User: The target is an anaerobic benzoate catabolism transcriptional regulator from Planctomycetaceae, possibly just one domain: MNEFAERLRSDRREAGLTVREVAELSGISFSYITKIETGRSGSGVSPEIVTALAKALQRDELEYLYLSGVVPPPLNDLLADGESRSFVRALLASRLKSKGWERLRSALSGSSPTSSGSRTQRKPKSRRKAVA
The starting antibody Fv is: VH: EVKLDETGGGLVQPGRPMKLSCVASGFEIEALRMNWVRQSPEKGLEWVAQIQDAADDSETYYSDSVKGRFTISRDDSKSSVYLQMNNLRAEDMGIYYCTSRLNFVAYWGQGTLVTVSA VL: DVVMTQTPLSLPVSLGDQASISCRSSQSLLRKIIIKGLHWYLQKPGQSPKLLIYKVSDRDSGVPDRFSGSGSGTDFTLKISRVEAEDLGVYFCSQDSLGGTTFGGGTKLEIK

Structure prediction before any mutation:
Amino acid sequence: MNEFAERLRSDRREAGLTVREVAELSGISFSYITKIETGRSGSGVSPEIVTALAKALQRDELEYLYLSGVVPPPLNDLLADGESRSFVRALLASRLKSKGWERLRSALSGSSPTSSGSRTQRKPKSRRKAVA
Amino acid sequence: EVKLDETGGGLVQPGRPMKLSCVASGFEIEALRMNWVRQSPEKGLEWVAQIQDAADDSETYYSDSVKGRFTISRDDSKSSVYLQMNNLRAEDMGIYYCTSRLNFVAYWGQGTLVTVSA
Amino acid sequence: DVVMTQTPLSLPVSLGDQASISCRSSQSLLRKIIIKGLHWYLQKPGQSPKLLIYKVSDRDSGVPDRFSGSGSGTDFTLKISRVEAEDLGVYFCSQDSLGGTTFGGGTKLEIK
């Protein structure tokens, strides 16, 4: 039984759900969920199915994708763009620790832009700022 | 039609055993959690016992009031659930319902009356 | 065990009235289990209980929209916006979030 199969079963049991109840919540057939939990899903589980299972169990979708060995589709999009790819390369080289990750998350949550505030607030123009 | 049908109730003396049966029709119980719930005028509705499906090893659970005296079991090939009740007491008297949830809909049988009288 | 306390025990109404039934649990039912939680049943005379509302606020198939459920934590309410004759009977709340299933004592909805 693989790591994802074990975690899926464990999370389902912790939630007090039967396989059939997970099937109803996720839209995935009962028989296929049984195959996943017993390690009989074949060549792997699609990202769509993994995501649906994570949503049904109210678990972290990225963690489920990681455990299933699947690259999250949004991450593929980051690697397709040159600017994003350069950022990802730098991120991997930085070897951040918890505080470094927290600072990045804070920066991304909208504590920029320069000033703004207003963006924009604005009506005309604007501008605007600069923004860039 | 989805249906649960309880049988086996009747009059029994205190201390004696009785076995209830529940037969499901219109659906398969193989992958379902199955329950017994009883109802009396004094205590209202009380959950009695639960049996899990095979994916969860058919694990059984009992309310404290019946633990050690009652045994829930299932035979999926017969679409049946059973409640073996030993050492019946006056407080066990009531209507016993077999219940399950299928596609988030709770199904209840019509109930079978258990009367415990000296 | 989690104790479920319903009030009132009896609720006399006139047809067309709004009705409100309260259910309080002895422990908080704030859990992230999607299908478990607080449920409401109606039992008409001579019948078995029938599900009305599951997961606090979701109506079962075929249940009219005059029924609504709300609440969280320890306090839950079933409301009937306009009582009809078919709504008369005994209402039970039930929880299955903590430990085994437990039921409230019932509220009888009856004509004044």
């Amino acid at each position: 039984m693989n790591e994802f199969a074990e975690r899926l079963r464990s999370d389902r049991r912790e939630a007090g759900l039967t396989v059939r109840e997970v099937a109803e919540l996720s839209g995935i057939s009962f028989s296929y969920i049984t195959k996943i939990e017993t390690g009989r899903s074949g060549s792997g589980v699609s990202p769509e199915i993994v995501t649906a299972l994570a949503k049904a169990l109210q678990r972290d979708e990225l963690e489920y994708l990681y455990l299933s060995g699947v690259v999250p589709p949004p991450l593929n999009d980051l690697l397709a763009d040159g600017e994003s790819r350069s950022f990802v390369r730098a991120l991997l080289a930085s070897r951040l620790k918890s505080k470094g990750w927290e600072r990045l998350r804070s920066a991304l949550s909208g504590s920029s832009p320069t000033s703004s505030g207003s963006r924009t607030q604005r009506k005309p123009k604007s501008r605007r700022k600069a923004v860039a | 039609e989805v249906k649960l049908d309880e049988t086996g109730g009747g009059l029994v003396q205190p201390g004696r055993p009785m076995k209830l049966s529940c037969v499901a029709s219109g659906f398969e119980i193989e992958a379902l959690r199955m329950n017994w719930v009883r109802q009396s005028p004094e205590k209202g509705l009380e959950w009695v016992a639960q049996i899990q499906d095979a994916a969860d090893d058919s694990e059984t659970y009992y309310s404290d009031s019946v633990k050690g005296r009652f045994t829930i079991s299932r035979d999926d090939s017969k679409s049946s659930v059973y409640l073996q009740m030993n050492n019946l007491r006056a407080e066990d008297m009531g209507i016993y319902y077999c219940t399950s949830r299928l596609n988030f809909v709770a199904y209840w049988g019509q109930g079978t009356l258990v009367t415990v009288s000296a | 065990d989690v104790v479920m306390t319903q009030t009132p025990l009896s609720l006399p109404v006139s047809l067309g009235d709004q009705a409100s039934i309260s259910c309080r649990s002895s422990q908080s039912l704030l859990r992230k289990i999607i299908i478990k939680g607080l449920h409401w049943y109606l039992q008409k005379p001579g019948q078995s209980p029938k599900l009305l509302i599951y997961k606090v606020s979701d109506r079962d198939s075929g249940v009219p929209d005059r029924f609504s459920g709300s609440g969280s934590g320890t306090d839950f309410t079933l409301k009937i916006s306009r009582v009809e004759a078919e709504d008369l009977g005994v209402y039970f709340c039930s929880q299955d979030s903590l430990g085994g299933t437990t039921f409230g004592g019932g509220t009888k909805l009856e004509i004044k």
Where is the site?

Expert: It includes the target's helical Arg9, Arg12, Arg13, Arg20, Glu21, Glu24, Leu25 and Phe30, plus the loop from Gly16 to Thr18. Numbering runs sequentially along each chain. None of these antibodies has been made or tested, so all structures and outcomes are predictions.

User: Does heavy Arg33 to Leu improve predicted binding, or is it a liability?

Expert: It's a predicted liability. In CDR-H1, the arginine hydrogen-bonds to the target's Gly16 backbone, rests against Thr18 and forms a salt bridge with Glu21. Leucine can make neither polar interaction, and the variant has no reliable placement.

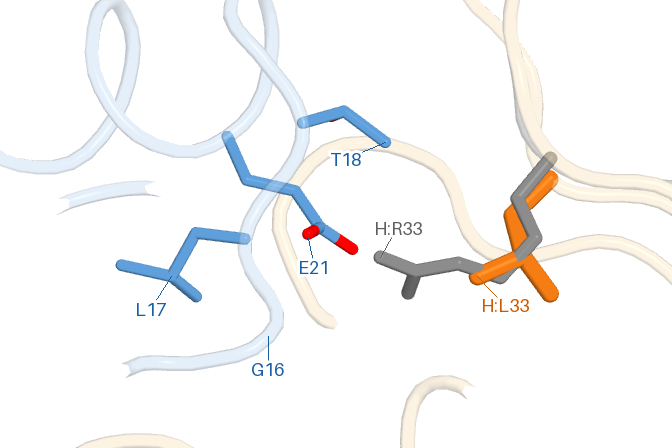
Heavy Arg33 to Leu is overlaid on the parent pose near target Gly16, Thr18 and Glu21, with the old side chain gray, the new orange and the target blue. Dashes in these pictures mark polar contacts in a single prediction; the discussion ignores those that don't recur across predictions.

User: Rank light Ile34 to Thr against the parent sequence.

Expert: They look equivalent in the predictions. This CDR-L1 residue loses its contact with target Leu25, as does heavy Phe104, so those contacts seem dispensable here.

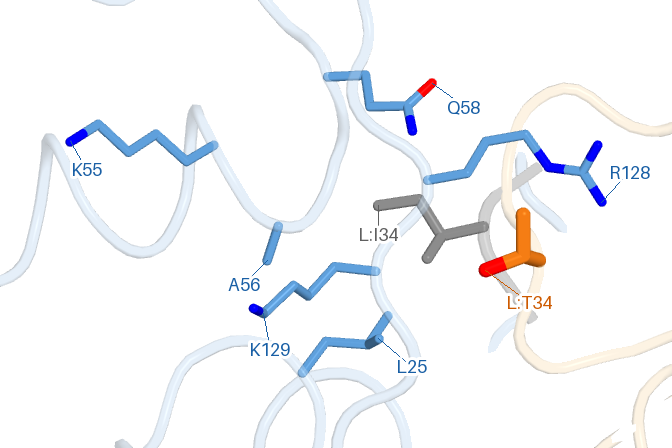
Light Ile34 to Thr is shown with target Leu25, Ala56 and Gln58.

User: What is the expected outcome of heavy Asp57 to Trp with light Ile33 to Met?

Expert: Likely comparable to the parent. In CDR-H2, tryptophan lies against target Arg9 in place of a salt bridge, while the CDR-L1 methionine keeps the contact with Ala15. The pose shifts, separating heavy Arg33 from target Glu21, without apparent net cost.

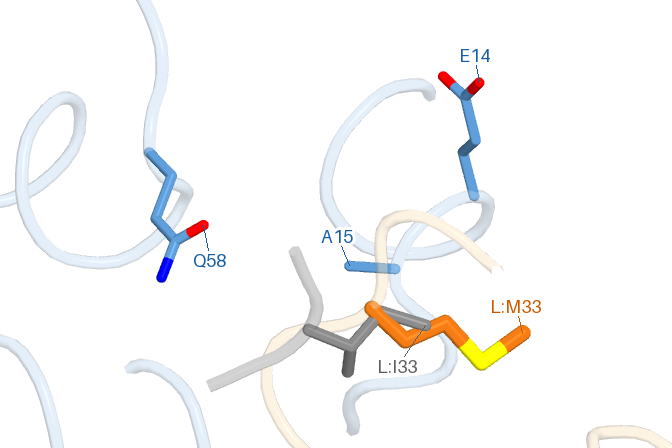
Light Ile33 to Met is shown with target Glu14, Ala15 and Gln58.

User: Verdict on heavy Asn103 to Phe?

Expert: Predicted neutral. The CDR-H3 asparagine only grazes target Glu24. Phenylalanine settles against Glu21 and Leu25, with a backbone hydrogen bond to Glu21. However, the pose moves and heavy Phe104 and light Ile34 lose Leu25, so gains and losses may cancel.

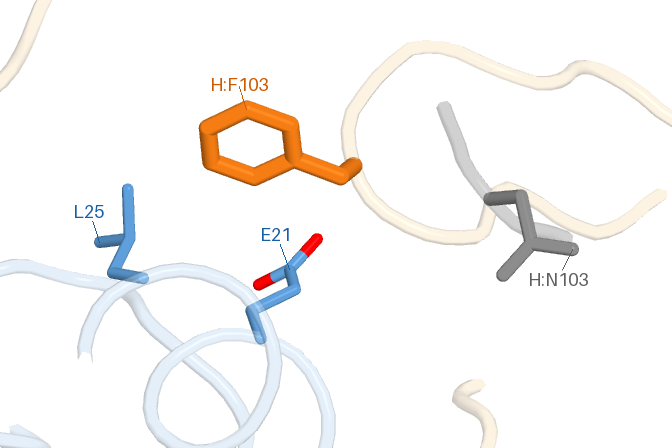
Heavy Asn103 to Phe is shown with target Glu21 and Leu25.

User: Choose one label for heavy Arg33 to Lys: beneficial, detrimental or neutral.

Expert: Detrimental, by prediction. As with leucine, no dependable pose emerges. Positive charge alone seems insufficient: holding the target's Gly16 backbone and Thr18 may require arginine's reach and flat, hydrogen-bonding guanidinium group.

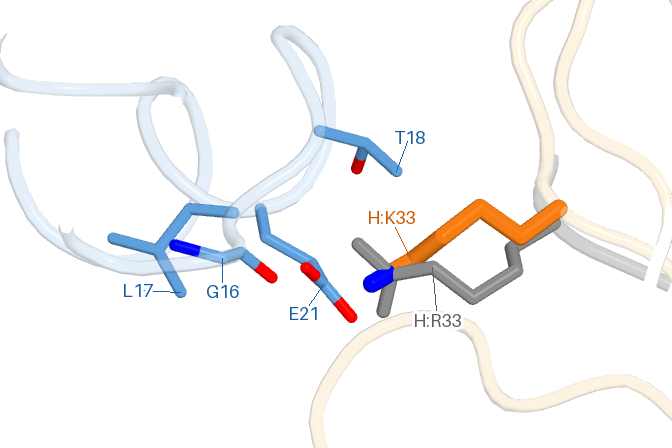
Heavy Arg33 to Lys is overlaid on the parent pose near target Gly16, Thr18 and Glu21.

User: If the antibody carried heavy Ala31 to Ser and light Ile34 to Ser, would binding get stronger?

Expert: Yes, it is predicted to. In CDR-H1, alanine simply touches target Arg20 and Phe30, whereas serine's hydroxyl can hydrogen-bond to Arg20 while the Phe30 contact remains. Light Ser34 only brushes target Leu25. The new bond is a plausible cause, but neither replacement is isolated. Both enter the parent sequence.

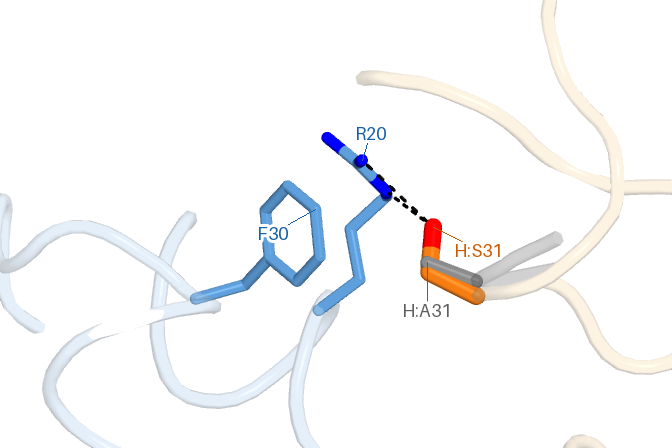
Heavy Ala31 to Ser is shown with target Arg20 and Phe30.

User: Does heavy Asn103 to Asp with light Lys36 to Phe help or hurt?

Expert: It greatly improves predicted binding, and both replacements carry forward. Heavy 103 trades a backbone hydrogen bond to target Glu24 for a salt bridge with Arg20, despite Glu24's like charge nearby. In CDR-L1, light 36 gives up a hydrogen bond to the target's Gly16 backbone and lays its ring on hydrophobic Leu17 and Leu25.

The pose shifts too: heavy Arg101 engages target Gly16 and takes over the Glu21 salt bridge from heavy Arg33. Either replacement, or both, could drive the gain.

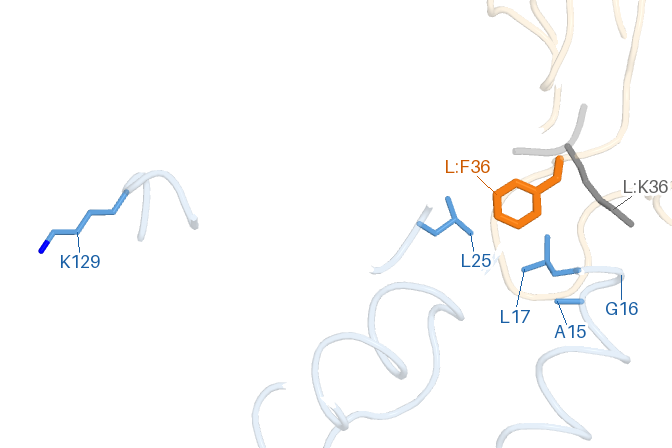
Light Lys36 to Phe is shown with target Gly16, Leu17 and Leu25.

User: Which binds more strongly, heavy Asp103 to Gln or the parent?

Expert: The parent, by a large predicted margin. Glutamine contacts target Glu24 but loses the Arg20 salt bridge. As the pose changes, heavy Arg101 releases target Gly16, and heavy Phe104 leaves Glu21 and Leu25. Uncharged Asn, Phe and Gln all miss the bridge, suggesting that aspartate's charge anchors the parent's arrangement.

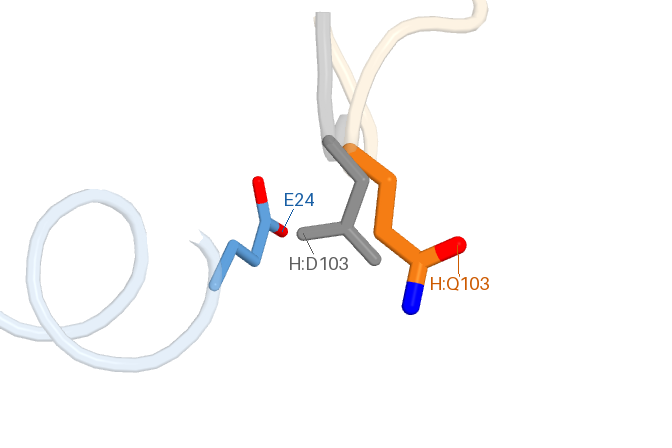
Heavy Asp103 to Gln is shown with target Glu24.

User: Report the expected outcome of light Asp96 to Glu.

Expert: Likely improved, and this variant becomes the parent sequence. Neither side chain at this CDR-L3 position touches the target consistently. The pose shifts, but the contacts don't explain the gain.

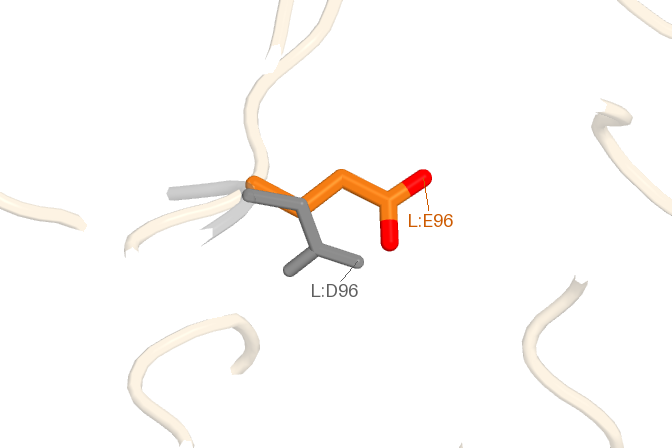
Light Asp96 to Glu is shown with no target residue close enough to draw.

User: Verdict on light Phe36 to Tyr with light Leu98 to Arg?

Expert: Neutral in the predictions. Tyrosine keeps target Leu25 but loses Leu17. In CDR-L3, arginine lies against target Arg13 as leucine does, but brings like charges together. New contacts elsewhere, including heavy Leu102 against target Arg20, may compensate.

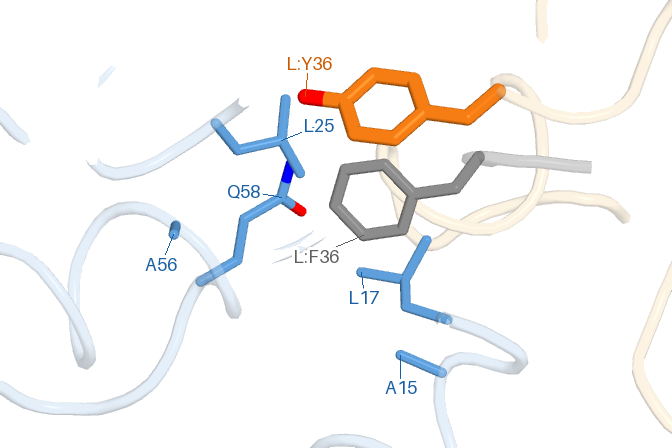
Light Phe36 to Tyr is shown with target Leu17 and Leu25.

User: Which label fits heavy Arg101 to His with light Leu98 to Trp?

Expert: Predicted detrimental. Tryptophan extends the contact from target Arg13 to Gly16 and Leu17. In CDR-H3, the shorter, mostly uncharged histidine loses the Gly16 hydrogen bond and Glu21 salt bridge, though heavy Arg33 regains the latter. Losing arginine is a plausible cause, but tryptophan's bulk could also contribute.

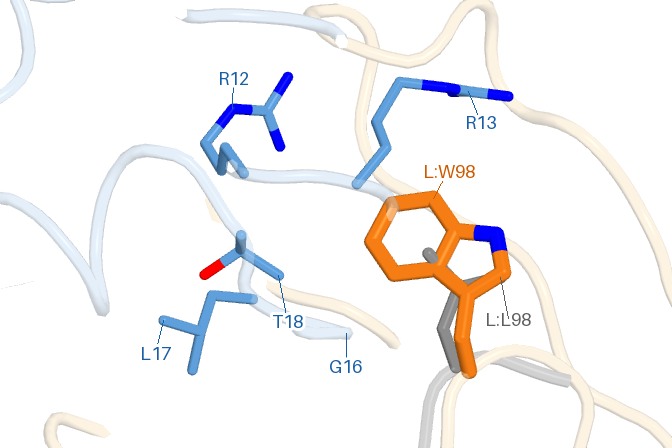
Light Leu98 to Trp is shown with target Arg13, Gly16 and Leu17.

User: Would light Leu98 to Tyr strengthen binding?

Expert: No, predicted binding stays about the same. Tyrosine keeps the contact with target Arg13 and adds a hydrogen bond to it. That bond may gain little over bonding to water.

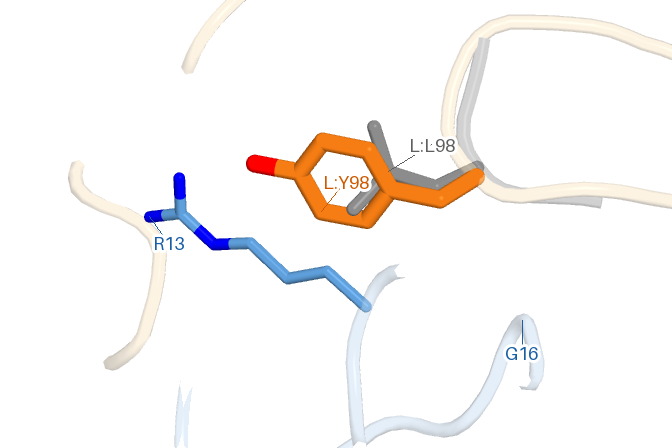
Light Leu98 to Tyr is shown with target Arg13 and Gly16.

User: Is heavy Asp57 to Asn with light Ile35 to Val an improvement or a liability?

Expert: Neither; it's predicted neutral. Asparagine gives up the salt bridge and hardly reaches target Arg9, while the CDR-L1 valine loses a faint contact with Gln58. As with tryptophan at heavy 57, the bridge looks expendable.

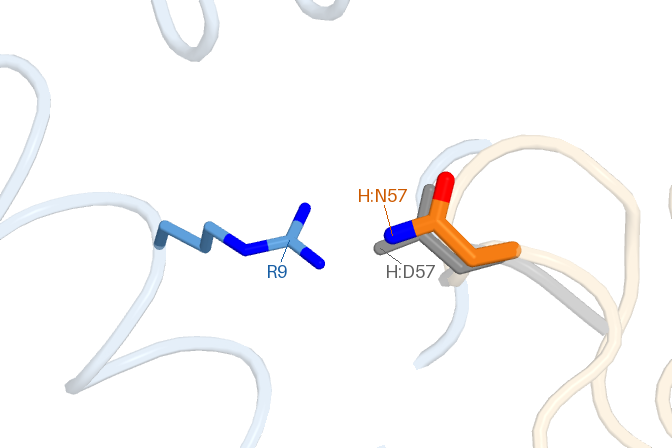
Heavy Asp57 to Asn is shown with target Arg9.

User: Rank light Ile35 to Val alone against the parent.

Expert: Their predicted binding is equivalent. Only the marginal contact with target Gln58 disappears, which suggests that valine hides no substantial effect of heavy Asn57 in the paired variant.

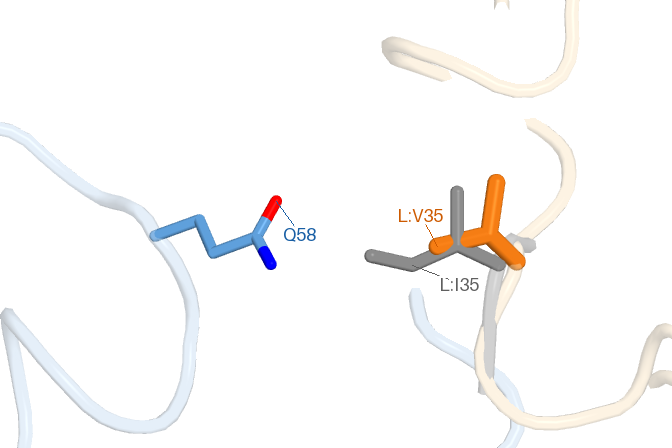
Light Ile35 to Val is shown with target Gln58.

User: What is expected from heavy Ser31 to Thr?

Expert: Likely comparable binding. Threonine retains a hydroxyl, the hydrogen bond to target Arg20 and the contacts with Arg20 and Phe30. Its extra methyl seems merely tolerated.

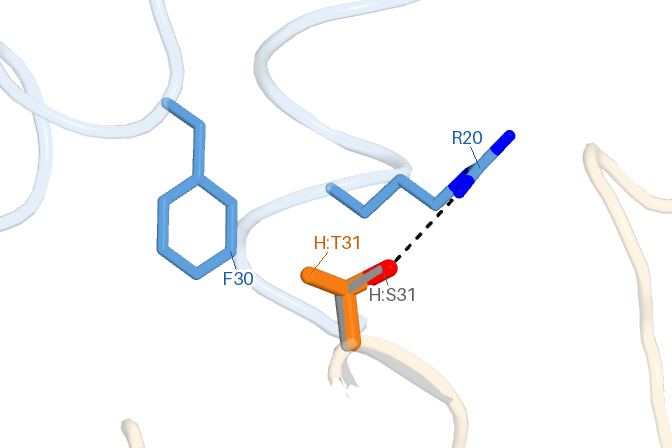
Heavy Ser31 to Thr is shown with target Arg20 and Phe30.

User: Which design is best overall, and what does this target want?

Expert: The best predicted design is: VH: EVKLDETGGGLVQPGRPMKLSCVASGFEIESLRMNWVRQSPEKGLEWVAQIQDAADDSETYYSDSVKGRFTISRDDSKSSVYLQMNNLRAEDMGIYYCTSRLDFVAYWGQGTLVTVSA VL: DVVMTQTPLSLPVSLGDQASISCRSSQSLLRKISIFGLHWYLQKPGQSPKLLIYKVSDRDSGVPDRFSGSGSGTDFTLKISRVEAEDLGVYFCSQESLGGTTFGGGTKLEIK

It carries heavy Ala31 to Ser and Asn103 to Asp, plus light Ile34 to Ser, Lys36 to Phe and Asp96 to Glu. Its predicted binding far exceeds the start's, with moderate confidence in the interface.

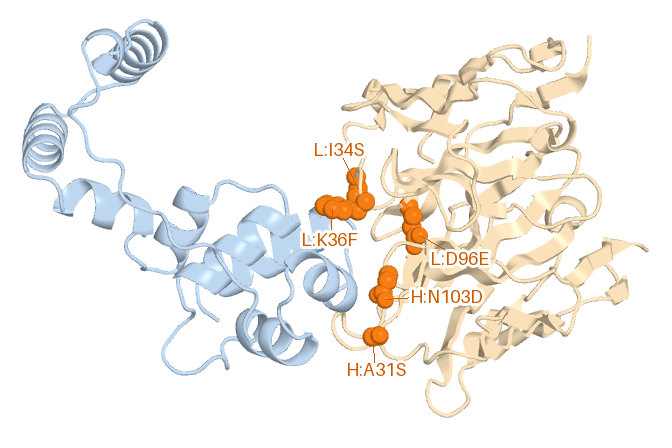
The final complex shows the target in pale blue, the antibody in pale orange and the changed side chains as orange spheres.

The predictions favor surrounding target Arg20 with aspartate at heavy 103 and a small hydroxyl side chain at heavy 31. They favor arginines at heavy 33 and 101 for the target's Gly16 backbone, with heavy 101 also pairing with Glu21. Aromatic rings at light 36 and heavy 104 cover the target's Leu17 and Leu25 patch. Heavy Asp56 and Glu59 meet the target's cluster of Arg9, Arg12 and Arg13, though neither is varied here. Glutamate is preferred at light 96 for unclear reasons, while heavy 57 and light 35 tolerate some change.

The predictions argue against replacing heavy Arg33, removing the charge at heavy 103, or combining heavy His101 with light Trp98.